# Mutations in a minibinder against probable inactive acireductone dioxygenase 2

The target is probable inactive acireductone dioxygenase 2 from Caenorhabditis briggsae.

Target sequence: MQIWHMEPFPCGDRRLPHHVFPPKKITTTQLGALAGVQYYKVDLEDTASMKKRLSAVKTEKNVTFTDVFTVSETMLDFDDKMEQFYEAQTQKEDVISLVVEGTCYYDVEPEDDSWIRVQLEKGDLIVIPKGLSHRFTTTPQNFVKIQRFFSRKVEGTQG

Starting binder sequence: NEAFYRRLQRALSKLANDVYNEMRAKLGEDEELDEDLFRARLAAAIEDYLRDNGLDGDEDVRDFSAAFADLLVADFMEFHNEGLERRRAARRAQ

All structures and binding outcomes described here are computed predictions, not measurements.

## Design 1: D75I

The starting binder is the first reference for comparison. Its D75, on helix 3, rests against target P17, and D75I exchanges the acid for a branched hydrocarbon.

After D75I, the binder is predicted to hold the target about as tightly as the reference does. I75 still meets target P17, which suggests that this contact does not need a charge. The mutation is not kept.

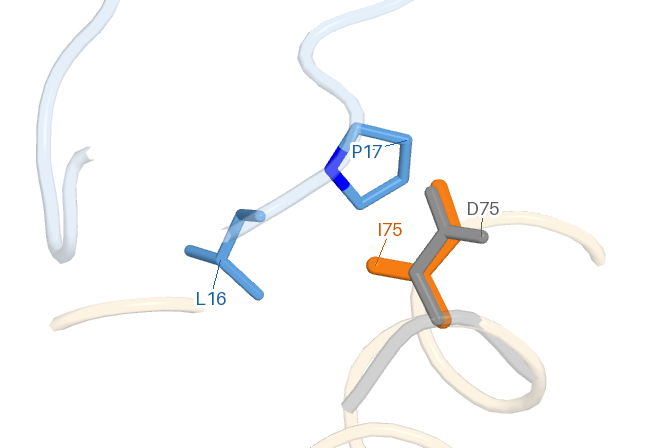
D75I beside target L16 and P17, with the old side chain gray, the new one orange and target residues blue. These views use one predicted model apiece and draw its polar contacts as dashes; the discussion ignores those that don't recur across predictions.

## Design 2: K14R and N17E

On binder helix 1, K14 only grazes target C11, while N17 lies against target G12.

The K14R/N17E variant is predicted to bind far worse than the reference and is set aside. R14 remains peripheral, E17 barely reaches target G12 and D13, and binder Q9 loses its hydrogen bonds to the target backbone. Repulsion between E17 and target D13 is plausible, although the two mutations cannot be judged separately.

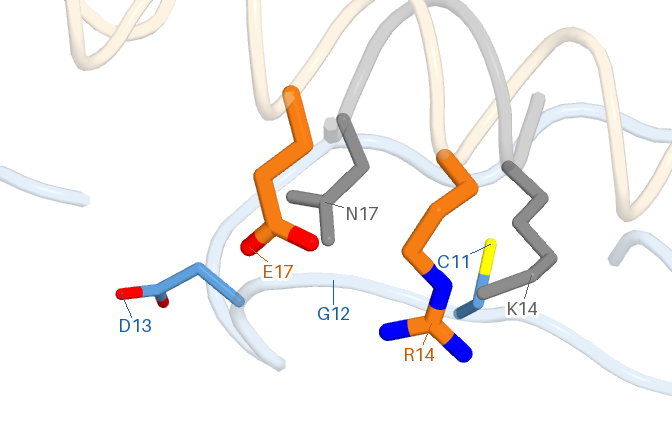
K14R and N17E with target C11, G12 and D13.

## Design 3: Q9L and S13W

Binder Q9, on helix 1, hydrogen-bonds to the backbone of target H19 and F21 and leans on V20 and F21. One turn along, binder S13 hydrogen-bonds to target E7.

The predicted effect of Q9L with S13W is unfavorable for binding, so the reference stands. L9, whose side chain cannot form hydrogen bonds, only brushes target E7 and F21. W13 keeps the bond to target E7 and reaches H18. The cost may come from the lost glutamine contacts, the bulk of tryptophan, or both.

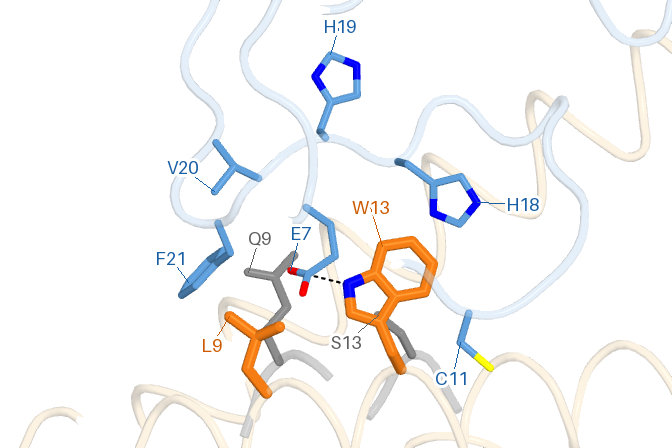
Q9L and S13W with target E7, C11 and H18 through F21.

## Design 4: F68W and R86L

On binder helix 3, F68 contacts target F21. Farther along, R86 forms a salt bridge with target E73, hydrogen-bonds to the P140 backbone and lies against Q141 and N142.

Carrying F68W and R86L, the binder is impaired in predicted binding, and neither is kept. W68 still meets target F21. L86 touches target E73 and Q141 but cannot supply arginine's polar bonds, a likely cost to which the larger ring at 68 may add.

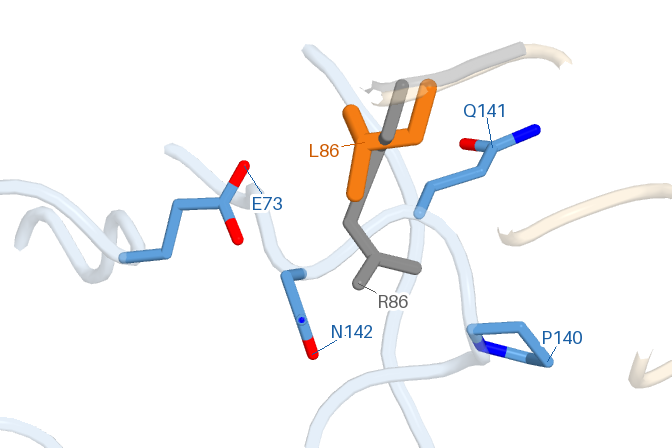
R86L with target E73, P140, Q141 and N142.

## Design 5: R86Y

Here binder R86, the charged partner of target E73, changes alone to an uncharged aromatic residue.

After R86Y, the binder is expected to hold the target more loosely than the reference, which stays in place. Y86 settles against target Q141 and F143 without the salt bridge or backbone bond, and distant binder Q9 also loses its backbone bonds. Aromatic packing appears to be a poor substitute for arginine's interactions.

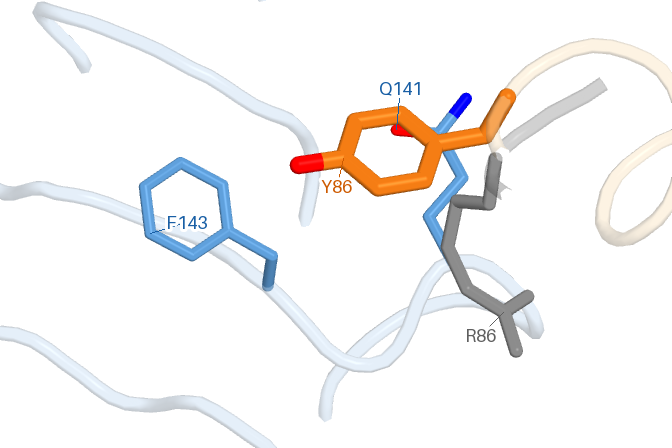
R86Y with target Q141 and F143, the old binder superimposed on the new pose.

## Design 6: D75F

Binder D75, the helix 3 neighbor of target P17, now becomes phenylalanine.

The D75F variant is predicted to bind far worse and is dropped. It cannot be placed reliably on the target, so there are no contacts to interpret. Since isoleucine is tolerated here, the size and shape of the ring are likelier causes than the loss of charge.

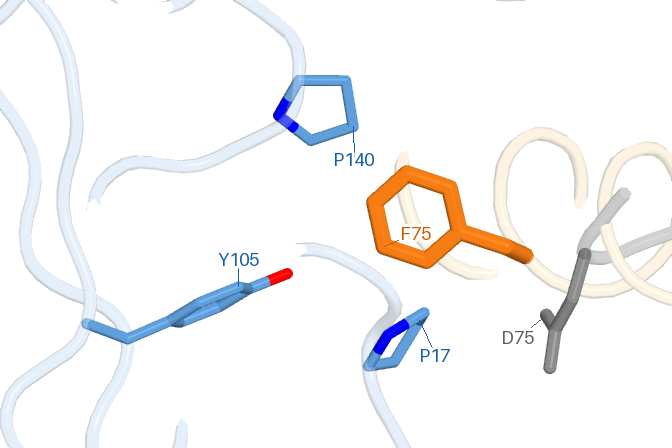
D75F with target P17, Y105 and P140.

## Design 7: S13L

Leucine replaces binder S13 on helix 1, removing the hydroxyl that bonds to target E7.

The computed effect of S13L on binding is strongly unfavorable, and serine stays. No dependable bound arrangement emerges. Because the W13 design also falls behind while retaining a bond to target E7, crowding may matter more than the missing hydrogen bond.

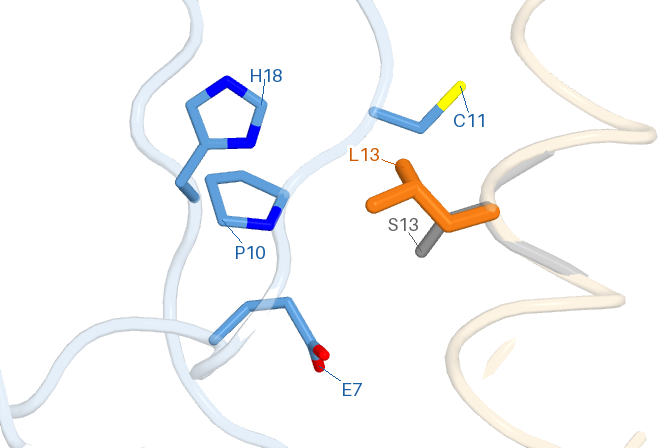
S13L with target E7, P10, C11 and H18.

## Design 8: S13F and E82M

Binder S13, the partner of target E7, becomes phenylalanine. On helix 3, binder E82, which sits against target P140, becomes methionine.

With both mutations, the binder is weaker than the reference in modelled binding, and neither is retained. F13 meets target C11 and H18 instead of E7, M82 spans target P140 and Q141, and binder Q9 loses its backbone bonds. Bulk at 13 may again disturb helix 1, obscuring any effect of methionine.

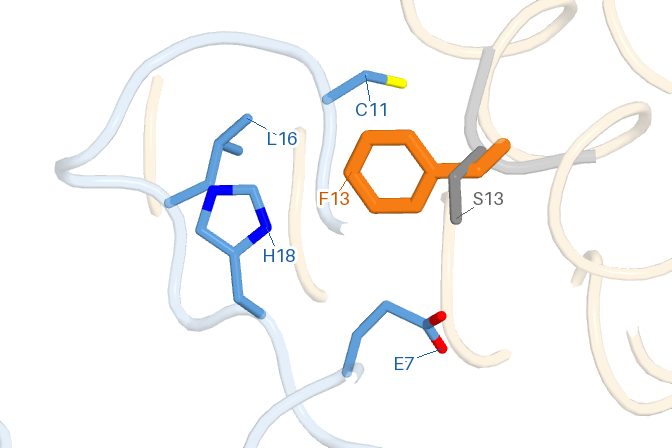
S13F with target E7, C11, L16 and H18.

## Design 9: N17T and F68M

Binder N17 on helix 1 contacts target G12, and binder F68 on helix 3 contacts target F21.

After N17T and F68M, the predicted grip is looser, so the reference is unchanged. M68 maintains contact with target F21, but T17 only skims C11 and G12, and binder R10 leaves target F9. The shorter, branched threonine may reach this loop poorly, though the mutation at 68 could also contribute.

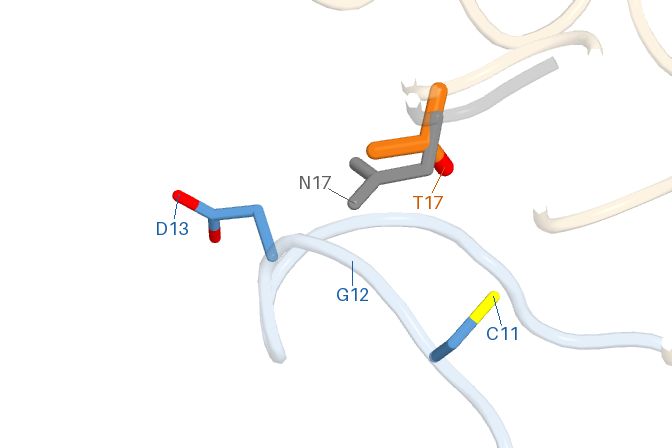
N17T with target C11, G12 and D13.

## Design 10: E82I

Binder E82 places an acidic side chain from helix 3 against target P140. Isoleucine makes the position nonpolar.

The E82I variant is predicted to bind far better and becomes the reference. I82 covers target P140 and also Q141, with no contact changes elsewhere. A compact hydrocarbon probably suits the proline ring better than a carboxylate, which is costly to withdraw from water without a partner.

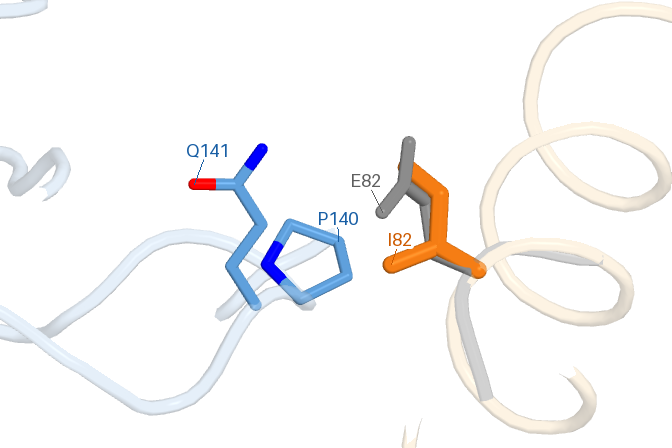
E82I with target P140 and Q141.

## Design 11: Q9V

In the new reference, binder Q9 on helix 1 touches target E7, V20 and F21 and bonds to the H19 and F21 backbone.

The predicted effect of Q9V is roughly neutral for binding, and glutamine stays. V9 touches only target F21, while binder S13 loses its bond to target E7 and binder A67 parts from target F21. The contacts do not explain this tolerance, but it suggests that these hydrogen bonds are dispensable in this background.

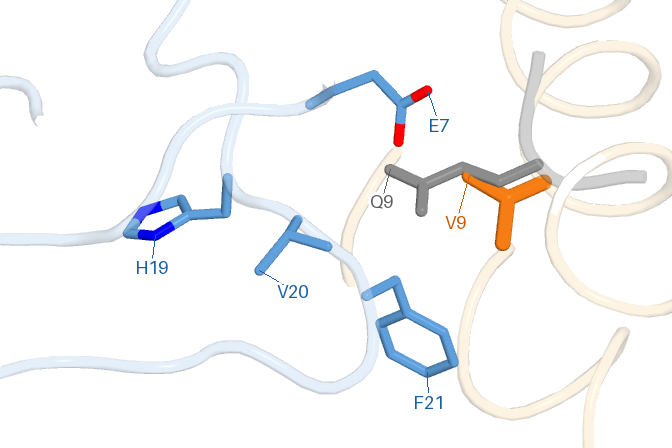
Q9V with target E7, H19, V20 and F21.

## Design 12: R86K

Binder R86 links helix 3 to target E73 and the loop from P140 to N142. Lysine preserves its positive charge.

Carrying R86K, the binder is impaired in computed binding, so arginine remains. K86 keeps the salt bridge to target E73 and bonds to the backbone of Q141 instead of P140, but arginine's packing is lost. Charge alone seems insufficient, and the broad, flat guanidinium group probably matters too.

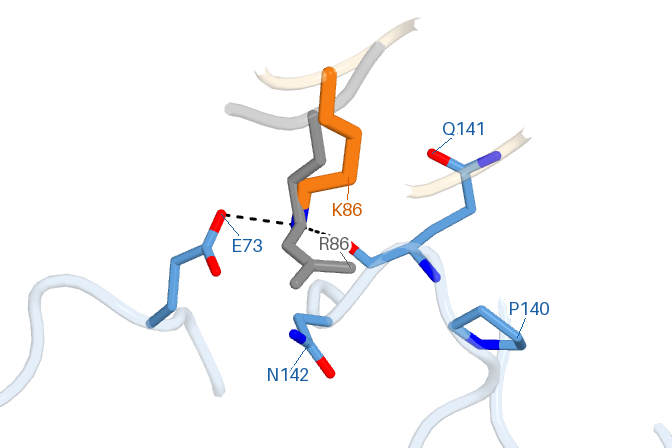
R86K with target E73, P140, Q141 and N142.

## Design 13: F68V and D75Y

On binder helix 3, F68V shrinks the side chain facing target F21, and D75Y enlarges the one facing target P17.

After these mutations, the binder is predicted to hold on far more loosely, and both are discarded. Its placement is too uncertain to assign contacts. The resemblance to D75F suggests that a ring fits poorly at 75, although valine at 68 may add to the loss.

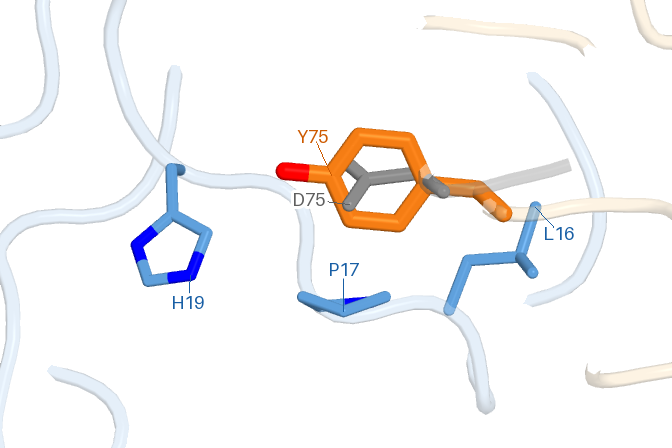
D75Y with target L16, P17 and H19.

## Design 14: A11S and F76Y

Binder A11 on helix 1 has no consistent target contact, whereas F76 on helix 3 rests on target L16. Each mutation adds a hydroxyl.

The A11S/F76Y variant is expected to bind better and becomes the reference, retaining I82. S11 still has no steady partner, Y76 stays on target L16, and binder S13 gains contact with target C11. Tyrosine may suit the polar loop backbone nearby, or serine may subtly shift helix 1, but neither can be credited alone.

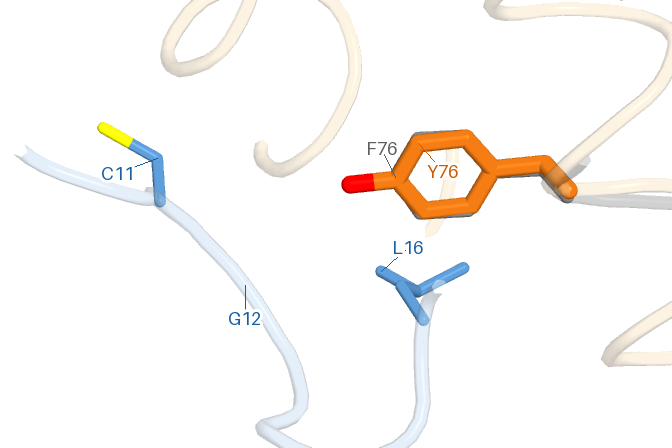
F76Y with target C11, G12 and L16.

## Design 15: N17A and L71M

Binder N17 on helix 1 meets target G12, and binder L71 on helix 3 meets target F21.

The modelled effect of N17A with L71M is about neutral for binding, and the pair is not adopted. A17 contacts target C11 instead, while the longer, flexible M71 reaches target H19, F21 and P23. A gain at one position may offset a loss at the other, or both effects may be small.

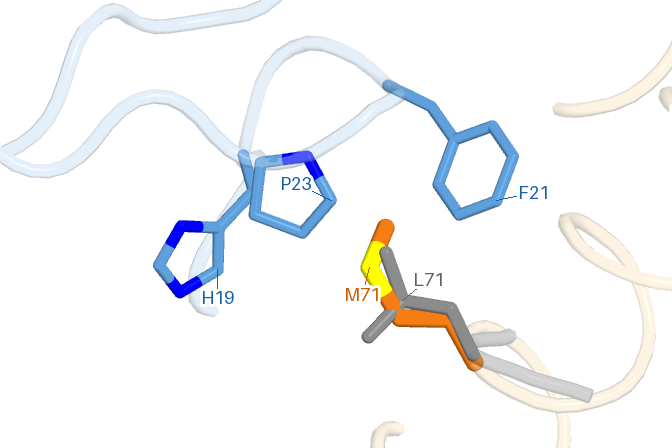
L71M with target H19, F21 and P23.

## Design 16: F68L and L71M

Binder F68 and L71, a turn apart on helix 3, both lie against target F21.

Carrying F68L and L71M, the binder is slightly improved in predicted binding and becomes the reference. L68 retains target F21, and M71 again extends to H19 and P23, although binder S13 loses contact with target C11. The new pair may fit around the target ring a little better, but neither contribution is isolated.

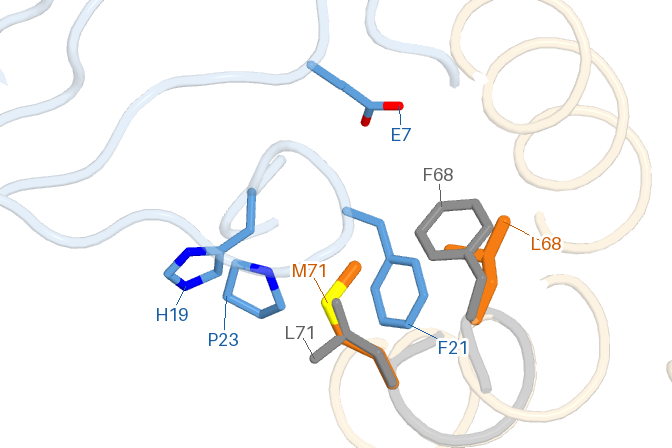
F68L and L71M with target E7, H19, F21 and P23.

## Design 17: S13L and Y76I

Binder S13 on helix 1 bonds to target E7, and binder Y76 on helix 3 leans on target L16.

After S13L and Y76I, the binder is predicted to hold on more loosely than the reference, and neither is kept. L13 touches target E7 without a hydrogen bond, and I76 scarcely reaches target L16. New contacts from binder K14 and N17 to target C11 apparently cannot offset the bulk at 13, the shorter reach at 76, or both.

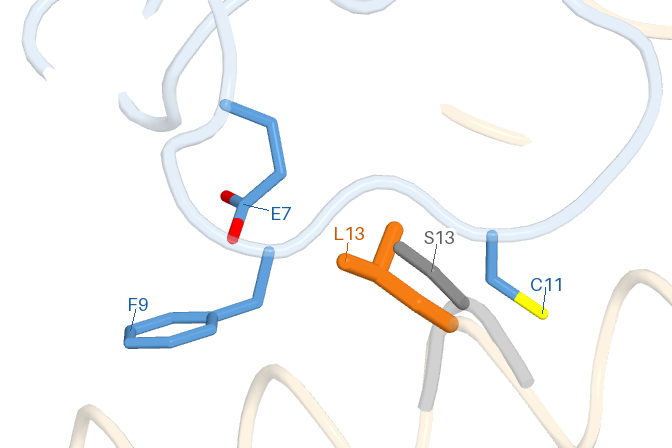
S13L with target E7, F9 and C11.

## Design 18: M71A and I82M

On binder helix 3, M71 spans target H19, F21 and P23, while I82 covers target P140 and Q141.

The M71A/I82M variant is predicted to bind worse, so the reference stands. A71 retains only target F21, and M82 only target P140. Binder R6 also comes near the similarly charged target K24. Reduced packing at either mutated site is a reasonable explanation.

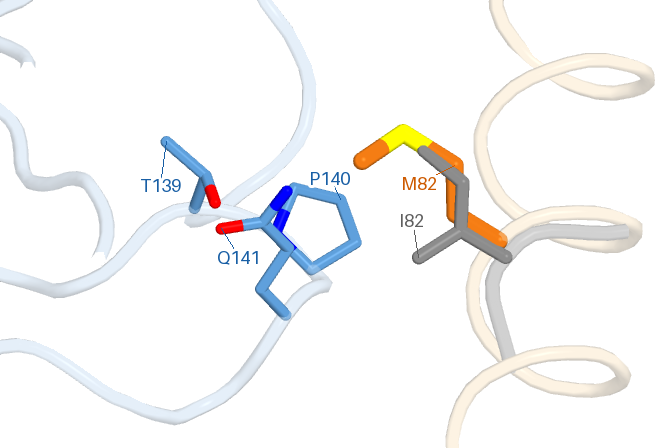
I82M with target T139, P140 and Q141.

## The resulting binder and the target's preferences

Design 16 is the best overall. It carries A11S, F68L, L71M, F76Y and E82I, has a confidently modelled interface, and is predicted to bind far better than the start.

Final sequence: NEAFYRRLQRSLSKLANDVYNEMRAKLGEDEELDEDLFRARLAAAIEDYLRDNGLDGDEDVRDFSAALADMLVADYMEFHNIGLERRRAARRAQ

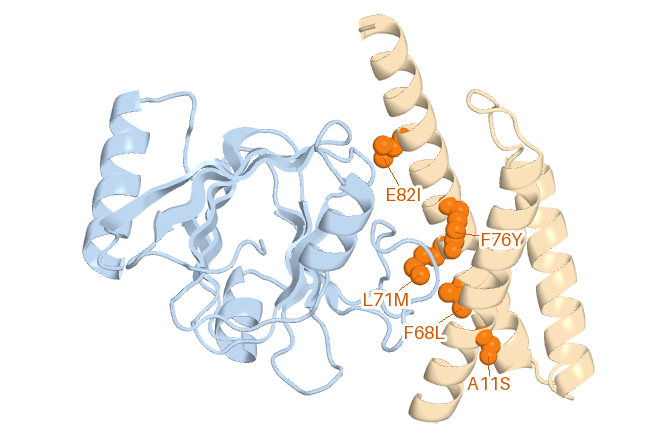
The final complex, with the target pale blue, the binder pale orange and side chains that differ from the start as orange spheres.

The target presents loops to binder helices 1 and 3. The clearest predicted preferences are isoleucine at binder position 82, against target P140 and Q141, and arginine at 86, bridging to target E73, where even lysine falls short. With less certainty, since they arrive in paired mutations, the predictions favor binder L68 and M71 around target F21 and binder Y76 on target L16. Binder F64, A67 and F79 complete this nonpolar face but are not varied.

On helix 1, the predictions favor a small serine at binder position 13 and support keeping asparagine at 17, while position 9 accepts glutamine or valine. They disfavor bulky residues at 13, aromatic rings at 75 and, more tentatively, an acid at 17 beside target D13.